# Antibody Substitutions Against an IDEAL Domain Protein

Our target is an IDEAL domain-containing protein from Bacillales, or possibly just one domain of it. The site we are looking at is mostly helical, and it mixes charged side chains with aromatic and other hydrophobic ones.

Here is the target: MRKEKRGDRVVTMEDVIRAYKCRDPEERIPVLRLELDYELALLYEAMRSQNYIQKQKCLQRLWELRRELLMLEEL

And here is the starting binder, an antibody Fv: VH: QVQLQQWGAGLLKPSETLSLTCAVYGGSITNHFWSWIRQPPGKGLEWIGEINYYGAKSYNPSLKSRVTMSVDTSKNQFSLKVSSVTAADTAVYFCARLSVSDDGKAVWGKGTTVTVSS VL: QSVLTQPPSASGTPGQRVSISCSGSSSNIGIDGVWWYQQLPGTAPKLLIFFNDYRPSGVPDRFSGSKSGTSASLAISGLRSEDEADYYCAAQDDFLLAWVFGTGTKVTVL

Modelled complex:
Amino acid sequence: MRKEKRGDRVVTMEDVIRAYKCRDPEERIPVLRLELDYELALLYEAMRSQNYIQKQKCLQRLWELRRELLMLEEL
Amino acid sequence: QVQLQQWGAGLLKPSETLSLTCAVYGGSITNHFWSWIRQPPGKGLEWIGEINYYGAKSYNPSLKSRVTMSVDTSKNQFSLKVSSVTAADTAVYFCARLSVSDDGKAVWGKGTTVTVSS
Amino acid sequence: QSVLTQPPSASGTPGQRVSISCSGSSSNIGIDGVWWYQQLPGTAPKLLIFFNDYRPSGVPDRFSGSKSGTSASLAISGLRSEDEADYYCAAQDDFLLAWVFGTGTKVTVL
Repeated sequence: MRKEKRGDRVVTMEDVIRAYKCRDPEERIPVLRLELDYELALLYEAMRSQNYIQKQKCLQRLWELRRELLMLEEL
Repeated sequence: QVQLQQWGAGLLKPSETLSLTCAVYGGSITNHFWSWIRQPPGKGLEWIGEINYYGAKSYNPSLKSRVTMSVDTSKNQFSLKVSSVTAADTAVYFCARLSVSDDGKAVWGKGTTVTVSS
Repeated sequence: QSVLTQPPSASGTPGQRVSISCSGSSSNIGIDGVWWYQQLPGTAPKLLIFFNDYRPSGVPDRFSGSKSGTSASLAISGLRSEDEADYYCAAQDDFLLAWVFGTGTKVTVL
């Protein structure tokens, strides 16, 4: 589900929803990279605010996202 | 509370295919890796493999040629097949989510004893 | 087949501190988190520590973990008879793209 339209290079919410329901690795990777960026921002904020519980959650989600990316890029 | 229920045939003859299924209750199979782990009698834990909703998967290199895992999202289940079993495959088999989930807990099935007659 | 190395046994008396080492490599413990499991006889393993030193909800704070280089350690302070169990470390190996478990340590309370 790659965007091929002229002038539209951004990932939309509809793209995210479609990729969530699709089991195609090629469609998953762009969404996964956005999730990584989001979690890194949340981790940074949790560390600044000394929010231990949120830090734990962010680290776990980042660990799982990183593992998924490694496995999908290996294919 | 997320819970795992597992089932499958527990007594096999050599050369048969082991087939186990694990159902996820109280949560979704998405956004997590799901594992199978086995433990021969009196021995340690051996990780078999993992799979996620999107089809990312990895297997223990020593078992890779005989192992297939799959996910059935409509049933919220994942499965393990181990082909060409021998007595060395006799073990308790667990399904598990090895990471801590959104509810703050790791989750393991109760185990299925599999015996391969010699 | 890659494994993490643990001492086969450890012991202490009630109230003492017991430590269990876990030795790995640069492809697993050196760059990834370490997980610790407790297994009581006849039961499935229970997670005690994830990602080096985080405790899941419900795990007593007398269980603590640490990591240094390619090695990790689980400490049990205030040892109790109920801590008598097998303990396993685990880590993901980035070269193998696989989880690897430790060889296991039987803790005995004297």

Numbering runs sequentially along each chain rather than following an antibody scheme. Every structure and outcome you will meet is a computational prediction, and no binding has been measured. We compare each mutant with the reference, meaning the best design so far. At first that is the starting antibody, which has no reliably predicted position on the target.

## Light p.Phe51Leu

We begin in CDR-L2, trading the ring of light Phe51, whose partners are uncertain, for a smaller, branched leucine. The mutant ranks about level with the reference. Its placement is also unreliable, so we keep the starting design.

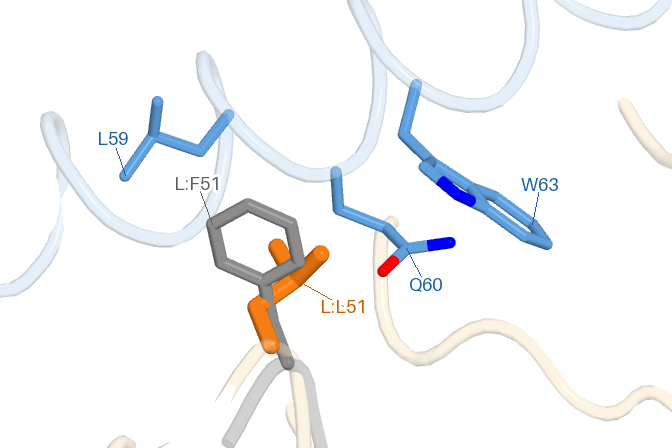
Light p.Phe51Leu is shown with the old side chain in gray, the new one in orange, and target Leu59, Gln60 and Trp63 in blue. Only one of the repeated predictions is pictured each time, with dashes for its possible hydrogen bonds; the text goes by what most predictions agree on, which may be fewer bonds.

## Light p.Arg55Glu

In the same loop, we reverse the charge of light Arg55, which has no assignable contacts. Predicted binding is essentially unchanged. A negative charge here does not settle the pose, and arginine stays.

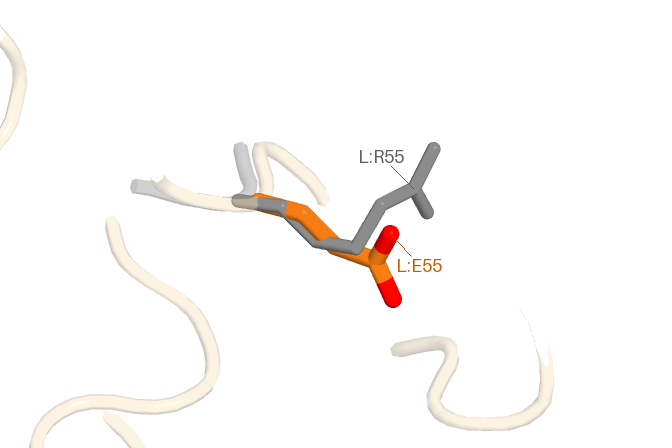
Light p.Arg55Glu is shown with the old binder laid onto the new pose and no target residue close enough to draw.

## Heavy p.Val100Gly

Now we remove the side chain of heavy Val100 in CDR-H3, again without knowing what it touches. By the score, the two designs are comparable. Glycine allows more backbone freedom, but the complex remains undefined and we keep valine.

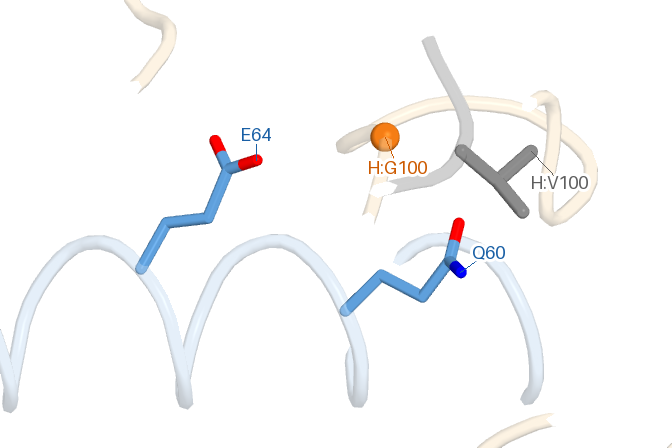
Heavy p.Val100Gly appears with target Gln60 and Glu64.

## Light p.Asp94Gln

In CDR-L3, light Asp94, with no dependable partner, gives way to a longer, neutral amide. The ranking hardly moves. We cannot trust any contacts for glutamine either, and the reference stands.

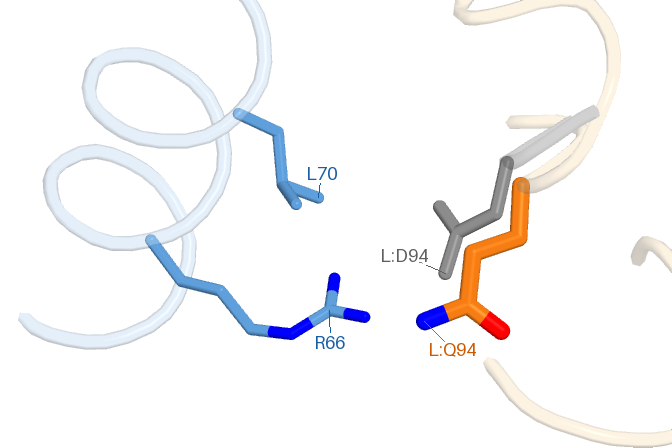
Light p.Asp94Gln appears with target Arg66 and Leu70.

## Light p.Trp99Tyr

Further along CDR-L3, tyrosine replaces light Trp99, whose contacts are likewise unresolved. The modelled interaction stays much the same. The smaller aromatic ring leaves the placement in doubt, so tryptophan remains.

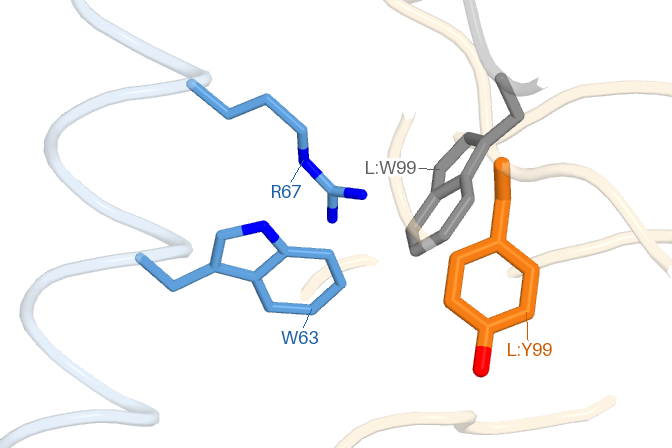
Target Trp63 and Arg67 are drawn beside light p.Trp99Tyr.

## Heavy p.Val100Leu

Back at heavy Val100, still without defined partners, we lengthen the side chain by one carbon. This mutant ranks alongside the reference and is set aside. Neither glycine nor leucine gives a dependable pose, which suggests that size here is not what limits the starting antibody.

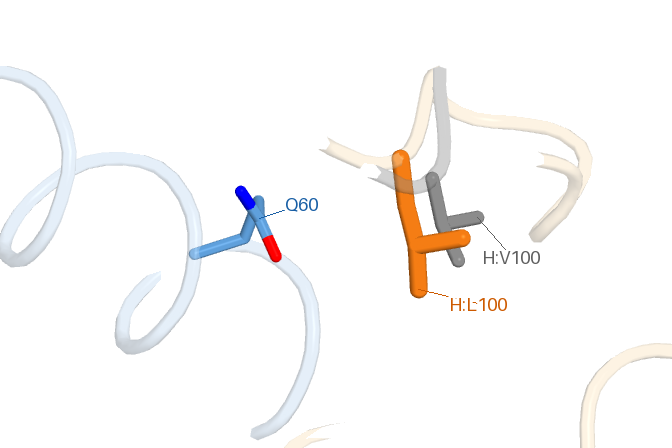
Heavy p.Val100Leu is shown with target Gln60, the old binder laid onto the new pose.

## Heavy p.Tyr54Ser

Heavy Tyr54 sits in CDR-H2, its contacts unknown, and serine keeps a hydroxyl while dropping the ring. We see no real change in predicted binding, and retain tyrosine. With neither complex well defined, this says little about what the ring would do in a formed interface.

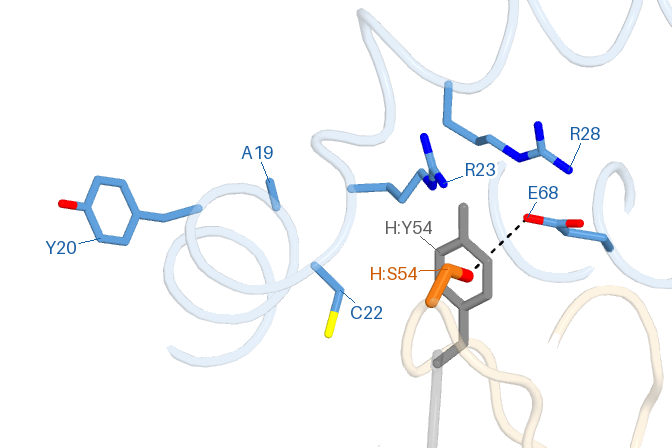
Heavy p.Tyr54Ser appears with target Ala19, Tyr20, Cys22, Arg23, Arg28 and Glu68.

## Light p.Phe50Ala

Next we cut light Phe50, a framework residue beside CDR-L2 with no established contacts, down to alanine. The result is roughly a tie. The antibody's position is still uncertain, and the substitution is dropped.

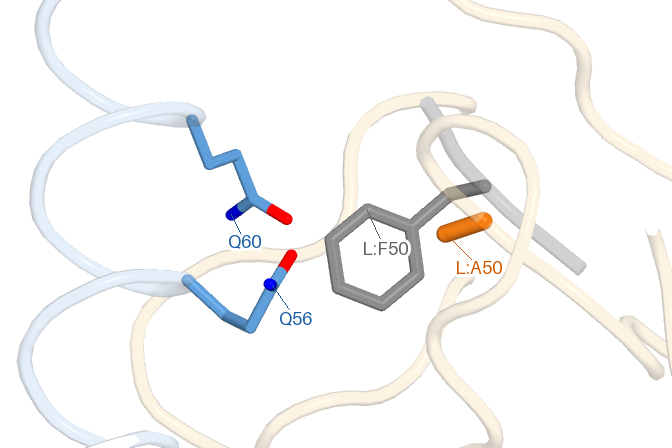
Target Gln56 and Gln60 are drawn with light p.Phe50Ala.

## Light p.Gln92Phe

Light Gln92, in CDR-L3, also has no contacts we can rely on, and its polar amide becomes an aromatic ring. This mutant ranks far higher.

We now have a credible pose, with light Phe92 resting against target Arg67 and Met71. A ring suits both methionine and the flat face or aliphatic stem of arginine, so it probably supplies an anchor that glutamine cannot. This becomes our reference.

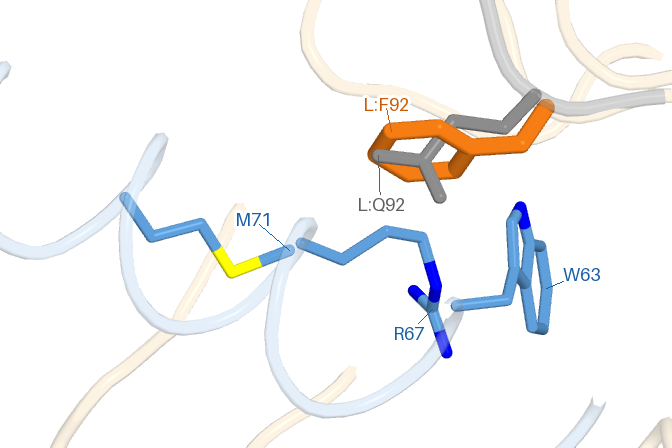
Light p.Gln92Phe appears with target Trp63, Arg67 and Met71.

## Heavy p.Asn31Gly

In this reference, heavy Asn31 of CDR-H1 makes no consistent contact with the target, and we replace it with glycine. The modelled interaction holds about steady. Glycine finds no lasting partner either, so the side chain seems dispensable here. The reference is unchanged.

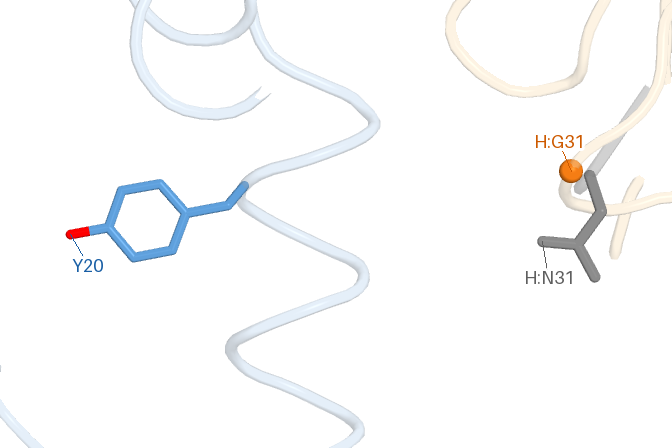
Heavy p.Asn31Gly is shown with target Tyr20.

## Light p.Phe92Trp

What happens if light Phe92, lying on target Arg67 and Met71, grows into tryptophan? The mutant is about equal by the score.

Tryptophan keeps both partners and reaches target Trp63, which also gains packing from heavy Ser99 and light Asp32. Apparently either ring meets the main need at this position, and extra contacts do not guarantee an advantage. We continue with phenylalanine.

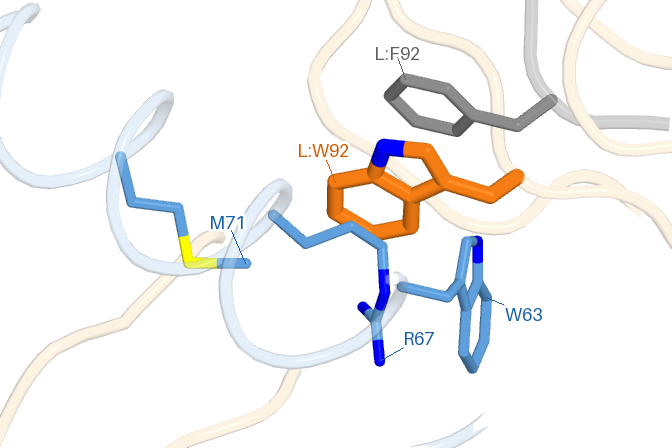
Target Trp63, Arg67 and Met71 are drawn with light p.Phe92Trp.

## Heavy p.Ala56Leu

Heavy Ala56, in CDR-H2, touches only target Leu72, and we extend it to leucine. Predicted binding is stronger.

Leucine lies against target Glu68, Met71, Leu72 and Leu75, probably covering a largely hydrophobic patch that a methyl group cannot span. Other contacts shift too. Heavy Tyr54 now packs against and hydrogen-bonds to target Glu68, which loses its bond to heavy Asn52, and light Asp94 reaches target Leu70. Heavy Phe33 lets go of target Arg67, and heavy Glu50 of target Met71. We carry the leucine forward alongside light Phe92.

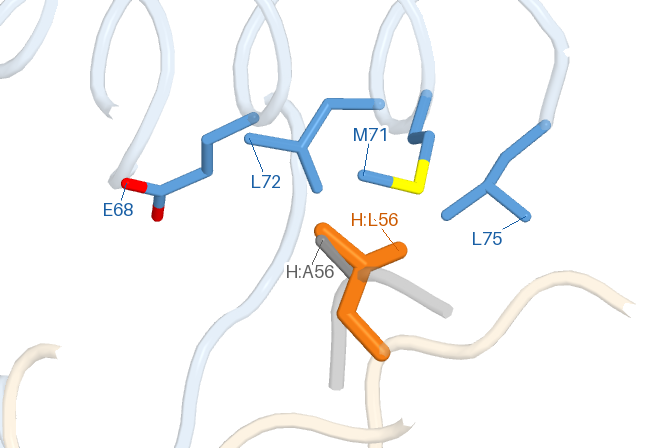
Heavy p.Ala56Leu appears with target Glu68, Met71, Leu72 and Leu75.

## Light p.Leu97Gln

Light Leu97, in CDR-L3, nestles against target Leu70, Met71 and Glu74. With glutamine in its place, the design ranks lower.

Glutamine only grazes target Arg67, Leu70 and Met71, and light Asp94 loses target Leu70. A new hydrogen bond from heavy His32 to target Glu64 does not compensate, nor does packing of light Phe92 against target Trp63. The likely reason is that a polar amide covers this greasy surface poorly. Leucine stays.

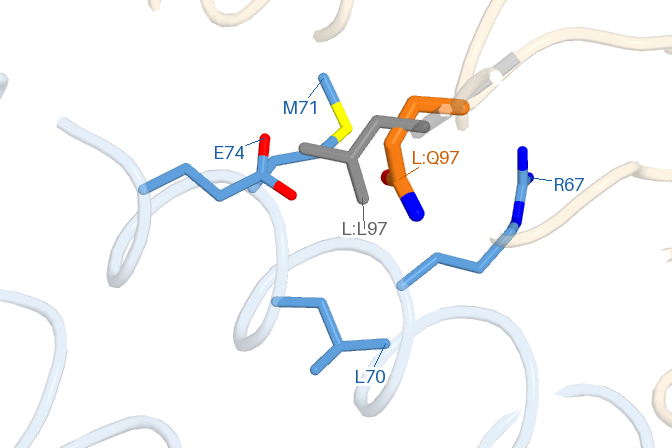
Light p.Leu97Gln is shown with target Arg67, Leu70, Met71 and Glu74.

## Heavy p.Tyr53Asn

Heavy Tyr53, in CDR-H2, has no persistent target contact in the reference, and we shorten it to asparagine. The modelled interaction gets much weaker.

Asparagine just brushes target Tyr20 and Arg23. Its neighbour, heavy Tyr54, gains packing with target Tyr20 and Arg28 but loses its hydrogen bond to target Glu68. Heavy Phe33 regains target Arg67, while light Leu97 loses target Met71. The direct contacts do not explain so large a drop; perhaps the ring helps hold the loop in shape. We keep tyrosine.

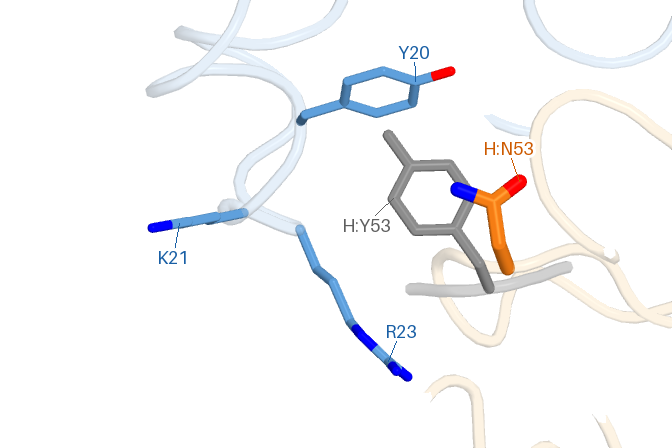
Heavy p.Tyr53Asn appears with target Tyr20, Lys21 and Arg23.

## Light p.Phe51Leu, with light Phe92 and heavy Leu56

Light Phe51 now rests against target Trp63, and we again replace it with leucine. The mutant is superior by the score.

Leucine keeps target Trp63 and adds target Leu59 and Gln60, while heavy Tyr54 picks up target Arg28. The branched side chain may fit this stretch of helix more closely than a flat ring. Recall that the same substitution is neutral in the starting antibody: plausibly, local fit matters only once the binder has a settled position. This mutant becomes the reference.

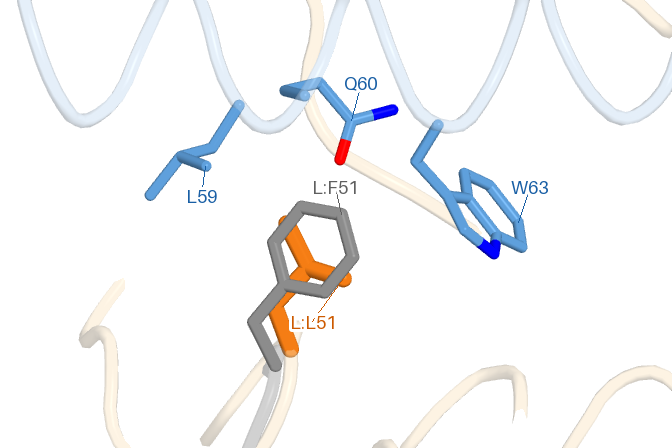
Light p.Phe51Leu is drawn with target Leu59, Gln60 and Trp63.

## Light p.Asp32Leu

Light Asp32, in CDR-L1, hydrogen-bonds to target Trp63 and forms a salt bridge with target Arg66. We substitute leucine, similar in shape but nonpolar. Predicted binding is far weaker.

Leucine touches both residues but can make neither polar interaction, and a new hydrogen bond from heavy Ser99 to target Glu64 does not offset the loss. This spot seems to need the carboxylate to satisfy the indole NH and the arginine's charge. Aspartate remains.

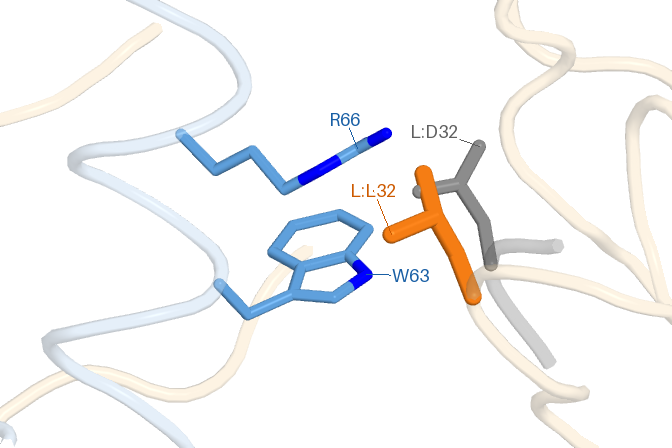
Target Trp63 and Arg66 are shown with light p.Asp32Leu.

## Light p.Tyr54Leu

Light Tyr54, in CDR-L2, lies against target Gln56 and Leu59, and we exchange it for leucine. The two designs rank about the same.

Leucine holds only target Gln56. Heavy Leu56 also loses target Glu68, and light Leu51 loses target Gln60, so these particular contacts seem to count for little. The reference keeps its tyrosine.

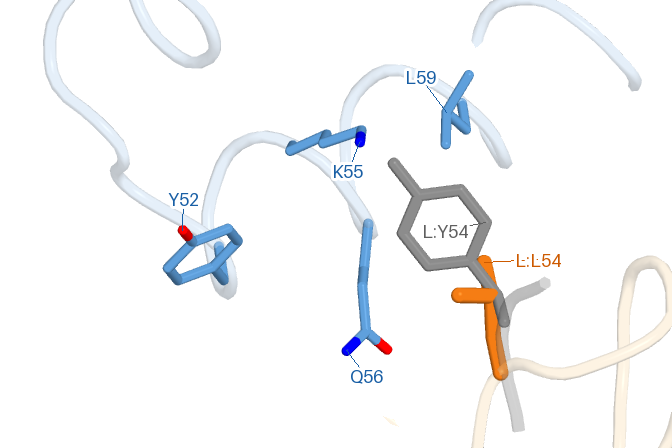
Light p.Tyr54Leu appears with target Tyr52, Lys55, Gln56 and Leu59.

## Light p.Gln92Phe, heavy p.Ala56Leu and light p.Phe51Leu together

The best design of the series carries these three substitutions. It ranks far higher than the start, and its interface is predicted with confidence.

Here is its sequence: VH: QVQLQQWGAGLLKPSETLSLTCAVYGGSITNHFWSWIRQPPGKGLEWIGEINYYGLKSYNPSLKSRVTMSVDTSKNQFSLKVSSVTAADTAVYFCARLSVSDDGKAVWGKGTTVTVSS VL: QSVLTQPPSASGTPGQRVSISCSGSSSNIGIDGVWWYQQLPGTAPKLLIFLNDYRPSGVPDRFSGSKSGTSASLAISGLRSEDEADYYCAAFDDFLLAWVFGTGTKVTVL

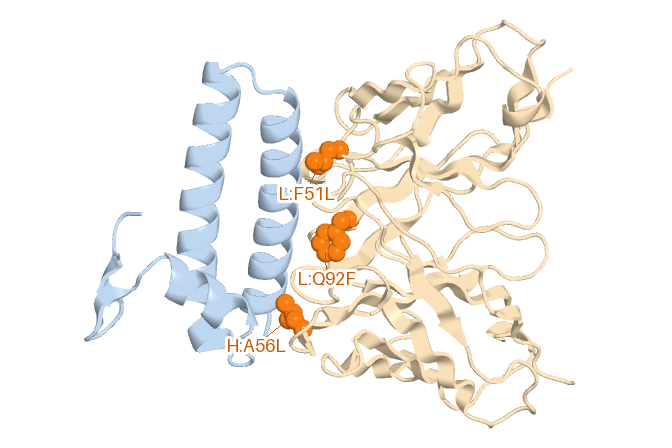
The whole final complex shows the target in pale blue, the binder in pale orange, and the side chains that differ from the start as orange spheres.

So what does this target want from a binder? The predictions favor hydrophobic coverage along its C-terminal helix. Above all, they favor an aromatic ring, phenylalanine or tryptophan, at light position 92, against target Arg67 and Met71. Around it, they prefer leucine at heavy 56 against target Met71 and Leu72, at light 97 against target Met71 and Glu74, and, once the pose is established, at light 51 against target Leu59, Gln60 and Trp63.

They also favor an acidic side chain at light 32, paired with target Trp63 and Arg66. The final model has further salt bridges, from light Asp94 to target Arg66, heavy Glu50 to target Arg67 and heavy Asp102 to target Arg61, though none of these is tested in a settled complex. Tyrosine is preferred at heavy 53, where in the final model it lies against target Tyr20 and hydrogen-bonds to its backbone.

Heavy 31 and light 54 tolerate the substitutions tried. What the predictions argue against is a polar amide at light 92 or 97, shrinking heavy Tyr53 to asparagine, and trading the polar bonds of light Asp32 for hydrophobic contact alone.